Student: What chemical problem does this site on a bacterial YchJ family protein pose for a minibinder?

Tutor: It mixes aromatic and aliphatic side chains with charged groups and exposed backbone. A binder must cover the greasy parts without burying polar groups unpaired. Every structure and outcome here comes from computation, with no assay behind it.

Student: The target sequence is: MLCPCGSNKTYLLCCEPLHTGVQKAQTPEKLMRSRYSAFAMGEAEYLFKTSLDRHHAADELDQLKAAMGQVEWLKLEVLEAYDDSVEFKAYFRDENGISLLHEKSKFVFEEGAWFYDEGTLFAAKIERNDGCPCGSGKKYKKCCG

The starting binder, our first parent, is: QSALEIYKRYRRSGSPIFFLPIIKGDFPDLKEFAEELEKELEEKGEFDEKARNVVEFLRSLVEQR

Are the binder swaps Y10F in helix 1 and F18I in helix 2 likely to harm binding?

Tutor: No, they are likely neutral, so the parent stays. F10 settles against the target's L121, while I18 keeps target L64 but trades F39 and Q63 for A67. Gains and losses may cancel.

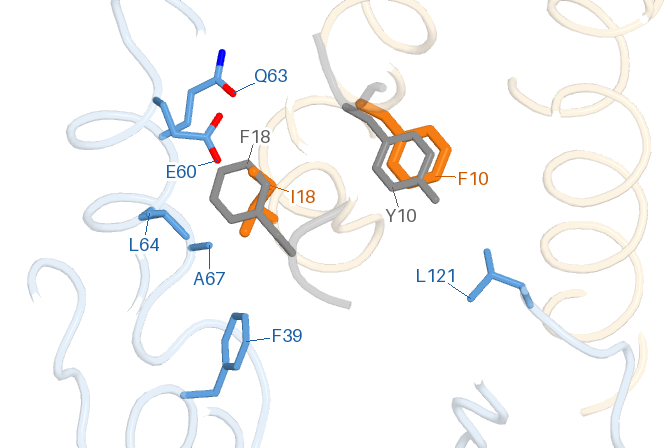
Binder swaps F18I and Y10F, old side chains gray and new ones orange, with target residues including F39, L64 and L121 in blue. Each close-up shows one of several predicted models, with close polar atoms joined by dashes; some don't hold up in repeat predictions, and the text doesn't count them.

Student: After I22H and K50E, does the binder bind more or less avidly?

Tutor: Less avidly, the prediction suggests, and the mutant cannot be placed reliably. The parent's K50, in helix 4, pairs with the target's E118, so glutamate might be repelled, but I22H could also contribute.

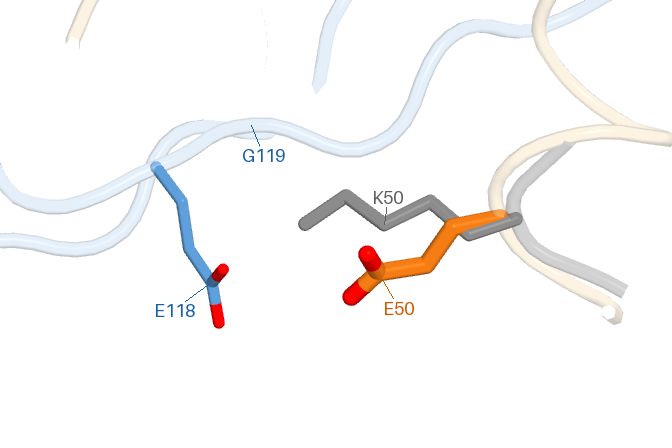
K50E beside target E118 and G119.

Student: How does a mutant with S15W, L61S and R65S compare with the parent?

Tutor: It is predicted to bind worse, with no trustworthy docked arrangement. In the parent, loop residue S15 rests on target Y116, L61 grazes target F92, and the terminal R65 pairs with target D94. Any of the swaps could be responsible.

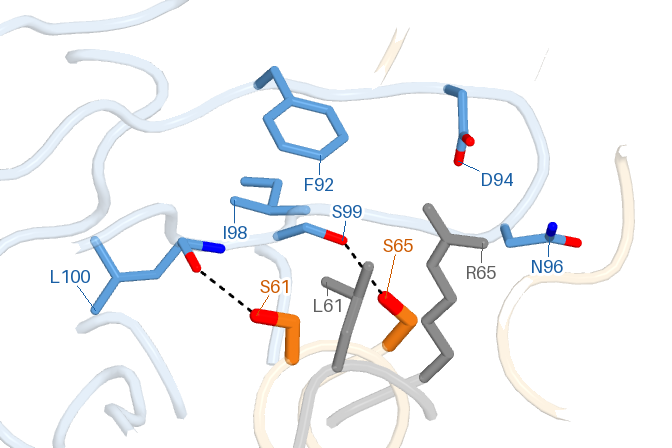
R65S and L61S near target F92, D94 and N96.

Student: Is the G14D, L20I, K50R mutant predicted to be an improvement?

Tutor: No, a step backward. Loop position 14 loses its backbone hydrogen bond to target Y116, and R50, though still positive, fails to keep the salt bridge to target E118. I20 retains target F92, so the polar losses look the likelier causes.

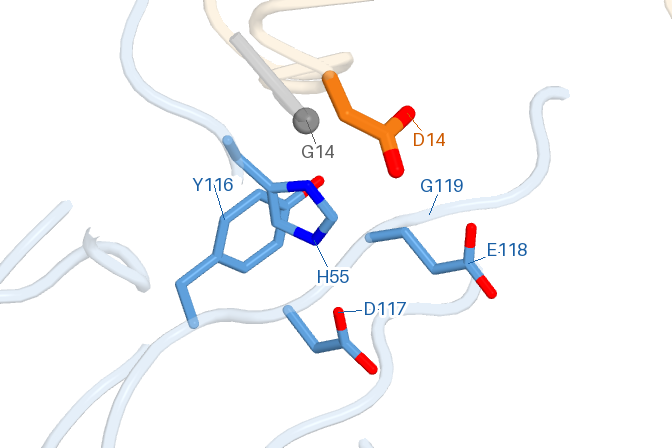
G14D beside target Y116, E118 and G119.

Student: With P21L in helix 2, does the binder still hold on as well?

Tutor: Yes, and even better in the model, so this becomes the parent. Proline touches the target's A67 and Q70; leucine keeps A67 and reaches F39 and V71. It probably fills this greasy patch better, and it restores a backbone NH to the helix. Binder R9 also gains a salt bridge to target E60.

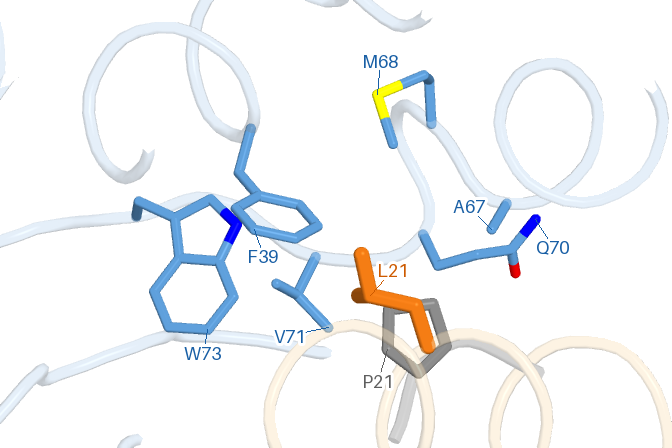
P21L among target F39, A67, Q70 and V71.

Student: Is L61F in helix 4 likely to be harmful?

Tutor: No, likely neutral, and the parent stays. The ring keeps target F92 and adds S99, but binder L20 loses F92 and binder F57 loses target L101. The extra bulk seems merely to redistribute packing.

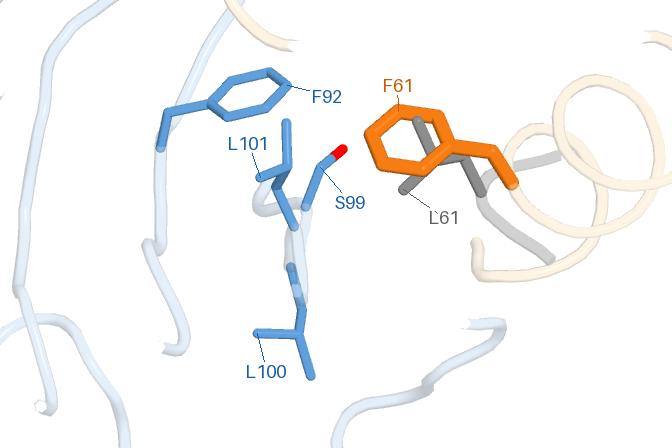
L61F near target F92, S99 and L101.

Student: After V54F, also in helix 4, is binding more or less avid?

Tutor: Less avid, by the prediction. Phenylalanine leans on target L121, which valine hardly reaches, but binder R9 loses its bridge to target E60, and binder Y10 its hydrogen bond to target G119. The ring may nudge helix 1 out of place.

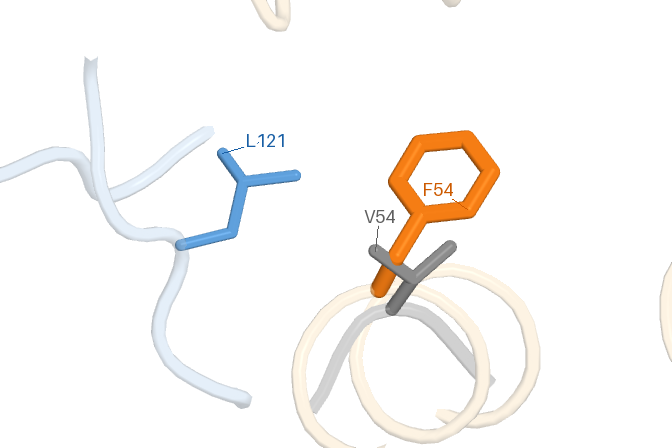
V54F beside target L121.

Student: How does the L21V, K50H, F57M mutant compare?

Tutor: Its modelled binding is worse. The shorter V21 misses target V71, H50 gives up the bridge to target E118, and M57 moves from target L101 toward F122 and A123. Their separate costs are unknown.

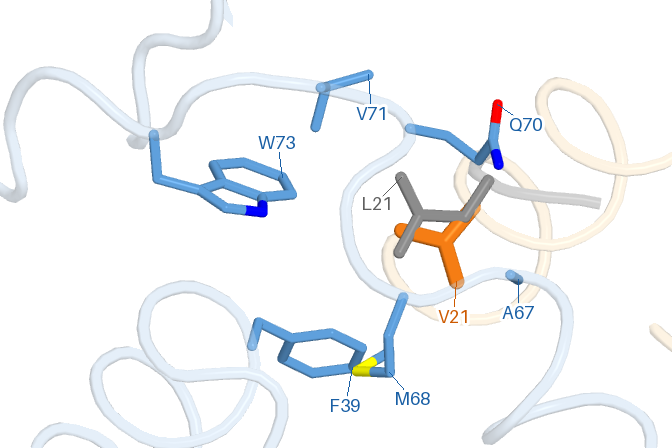
L21V near target F39, A67 and V71.

Student: Are R9Y and R12F in helix 1, together with K24Q in helix 2, predicted to improve on the parent?

Tutor: No, they set it back. F12 touches more of the target, around H55 and H56, but Y9 cannot make salt bridges to target D59 and E60, nor Q24 to D94 and E95. Stripping positive charge opposite these acids plausibly outweighs the added packing.

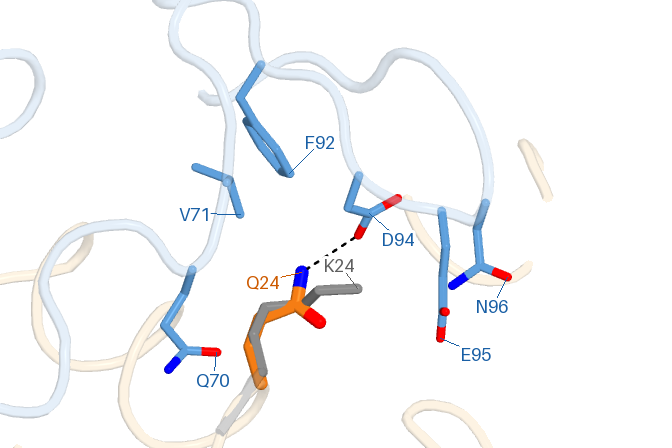
K24Q near target V71, D94 and E95.

Student: Does the I17L, L21Y, N53S mutant hold on as well?

Tutor: No, it is expected to hold less well. In helix 2, L17 loses target F88, while Y21 gives up target V71 but reaches M68 and hydrogen-bonds to W73. S53 stays marginal. Binder G14 also loses its backbone bond to target G119, so the bulky tyrosine may be shifting the fit.

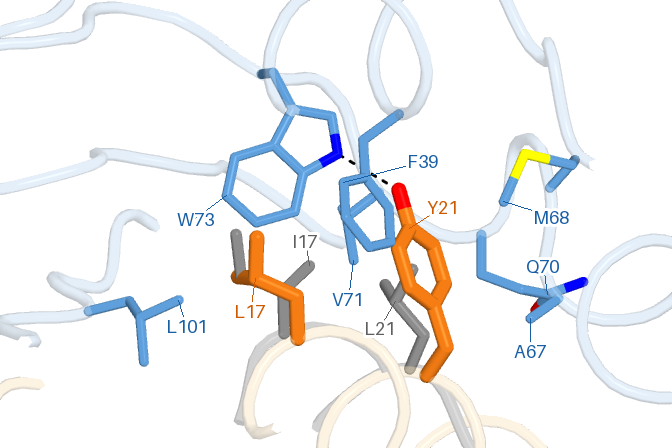
L21Y and I17L near target F39, W73 and L101.

Student: Is I17M likely to be harmful?

Tutor: No, likely beneficial, and it becomes the parent. Methionine keeps isoleucine's contacts with target F39, W73, F88 and L101, and adds Y36. Its long, flexible chain and polarizable sulfur probably suit this aromatic pocket better than a branched chain does.

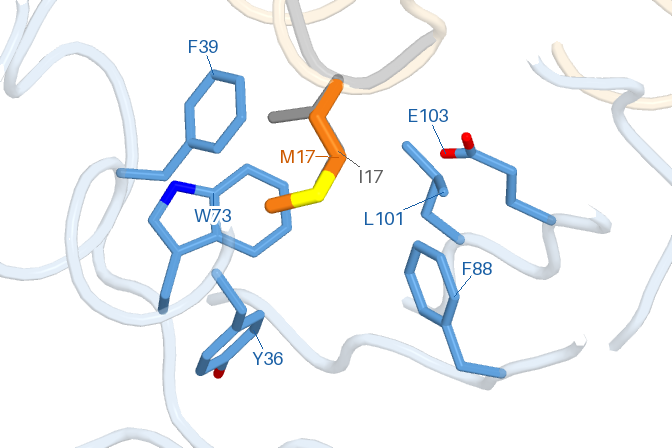
I17M among target Y36, F39, W73, F88 and L101.

Student: After F18H, L20T and L61P, is binding more or less avid?

Tutor: Far less avid in the prediction. H18 loses target Q63 and A67, T20 loses target W73 and L101, and P61 leaves target F92. Polar groups now face greasy surface, and proline may also distort helix 4.

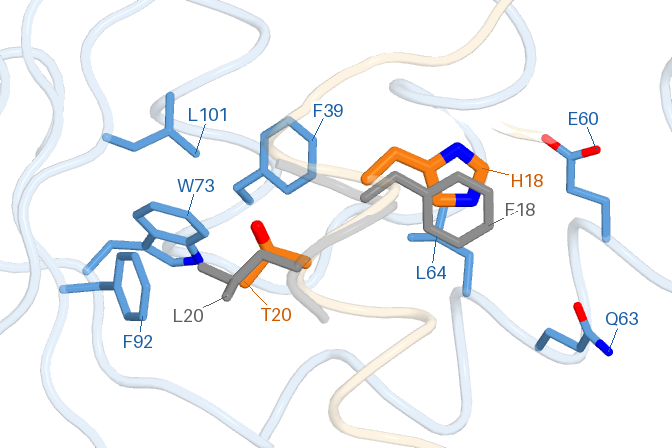
F18H and L20T near target F39, L64, W73 and F92.

Student: How does the Y10H, F57L mutant compare?

Tutor: It is predicted to bind far worse. H10 lacks tyrosine's hydrogen bond to the target's G119 backbone. L57 keeps target L121 but trades L101 for F122, and binder M17 loses L101 too. Either swap could be the main cause.

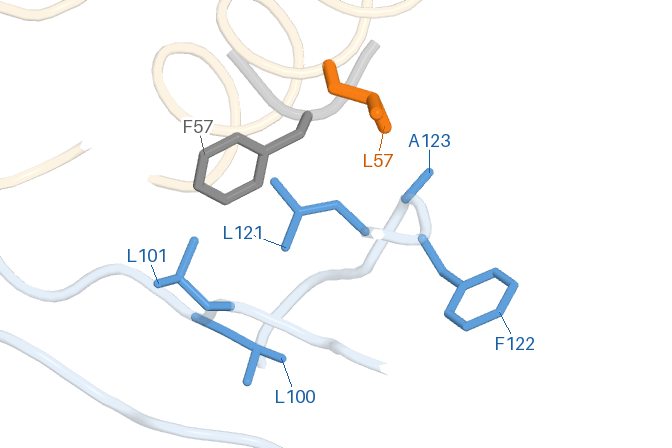
F57L near target L101, L121 and F122.

Student: Is the S15D, L61V mutant predicted to be an improvement?

Tutor: Yes, and both swaps carry forward. D15 stays against target Y116 and gains a salt bridge to R35, despite the target's negative E103 nearby. V61 shifts from target F92 to S99. The new charge pair is a plausible reason, though neither swap appears alone.

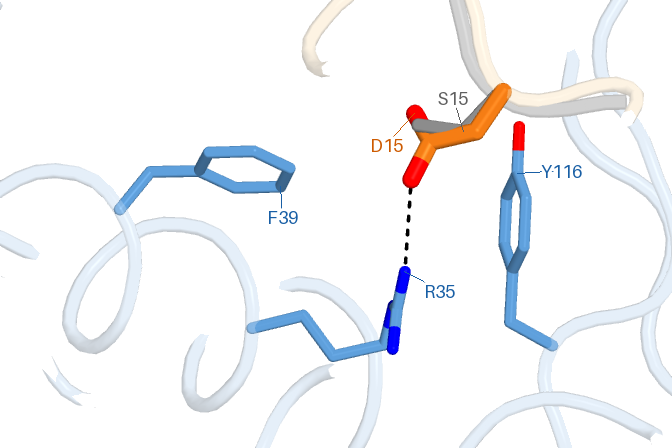
S15D beside target R35 and Y116.

Student: With G14T, P28V and R65K, all in loops, does the binder hold on as well?

Tutor: No, its predicted hold is much weaker. T14 keeps its backbone bonds to target Y116 and G119, though binder R12 slips off target H56. V28, like proline, makes little contact. K65 loses arginine's links to target D94, N96 and S99, so positive charge alone may not suffice there.

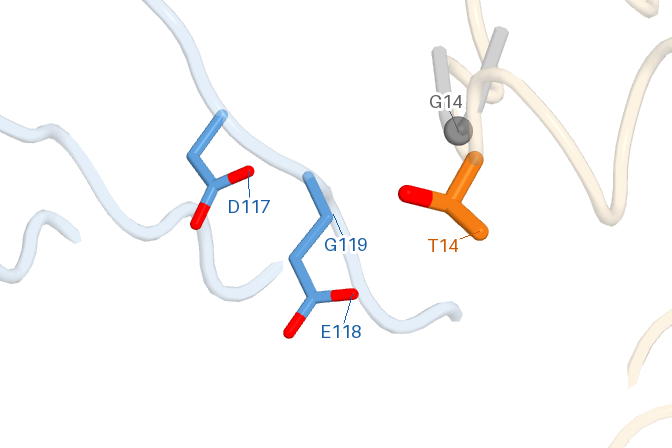
G14T beside target D117, E118 and G119.

Student: Are K24V, N53E and Q64N likely to be harmful?

Tutor: No, likely beneficial, giving a new parent. V24 gives up its salt bridges and lies against target Q70 and V71. In helix 4, E53 hydrogen-bonds to the target's L121 backbone, while N64 keeps its bond to target I126 and adds S99, A124 and Y140. This network may outweigh the lost bridges, including binder K50's, but the credit cannot be divided.

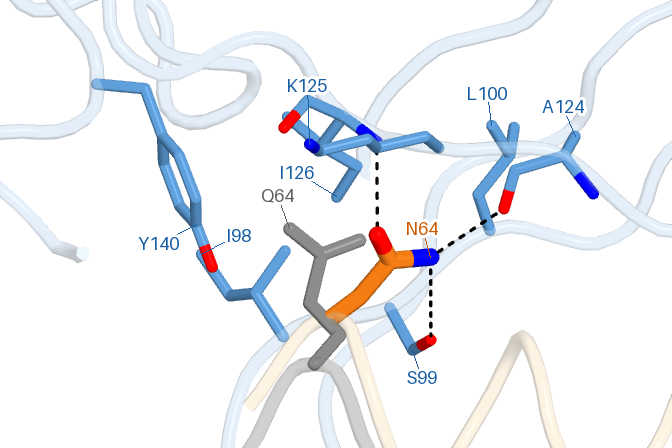
Q64N among target S99, A124, I126 and Y140.

Student: After R65E, is binding more or less avid?

Tutor: Less avid, as modelled. Arginine pairs with target D94, touches N96 and hydrogen-bonds to the G97 backbone. Glutamate only brushes N96 and S99, probably because it cannot donate those bonds and is repelled by D94.

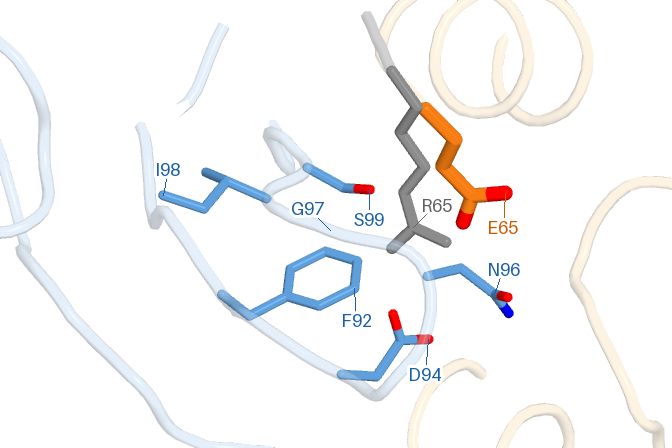
R65E near target D94, N96 and G97.

Student: How does the V24I, F57I mutant compare?

Tutor: Its predicted binding is far worse. I24 trades target Q70 for F92, and I57 leaves target L101 for F122 and A123, as methionine does. Binder M17 also loses target Y36. Every F57 replacement fares worse, hinting that the ring matters, though each comes with other swaps.

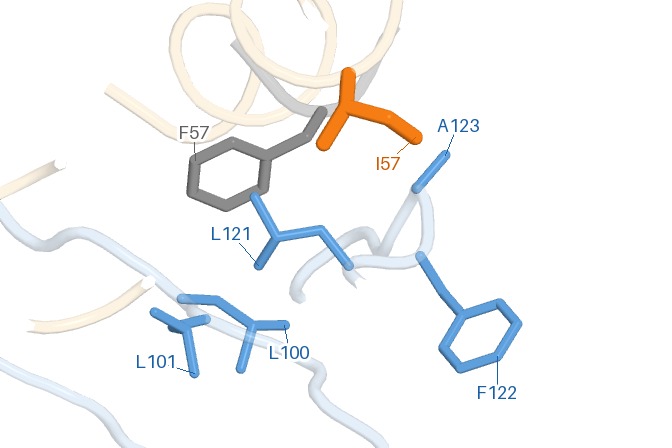
F57I near target L101, L121, F122 and A123.

Student: Which design comes out best?

Tutor: The parent carrying S15D, I17M, P21L, K24V, N53E, L61V and Q64N, predicted to bind far better than the start, with a confidently modelled interface.

Its sequence is: QSALEIYKRYRRSGDPMFFLLIIVGDFPDLKEFAEELEKELEEKGEFDEKAREVVEFLRSVVENR

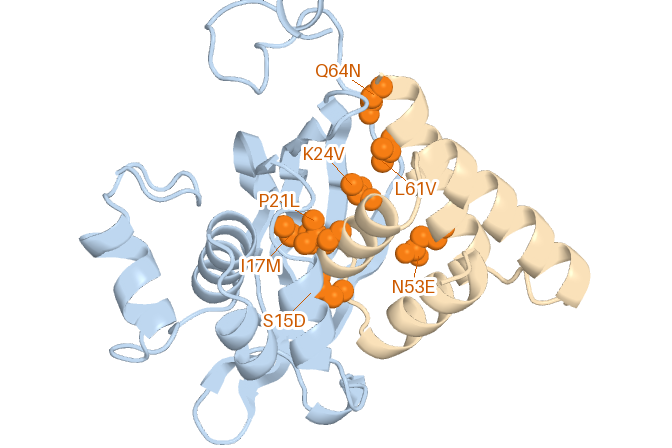
The whole final complex, target pale blue and binder pale orange, with side chains that differ from the start as orange spheres.

Student: What does this target want from a binder?

Tutor: The predictions favor a hydrophobic helix 2: flexible M17 in the target's aromatic pocket and L21 across target F39, A67 and V71, both supported by single swaps. Binder F18 and L20 flank them, with F57 from helix 4 over target L101 and L121.

Around that core, they favor matched polar groups: binder R9 opposite target D59 and E60, D15 opposite target R35, and R65 opposite target D94. Binder G14, E53 and N64 hydrogen-bond to target backbone. Of these, only R65 is tested alone.

They disfavor an acid at binder position 65 and a bulky ring at 54. Less certainly, they argue against replacing G14 or F57, putting polar side chains at 18 and 20, or placing proline at 61. Added packing that costs existing polar contacts often leaves the predicted binding worse.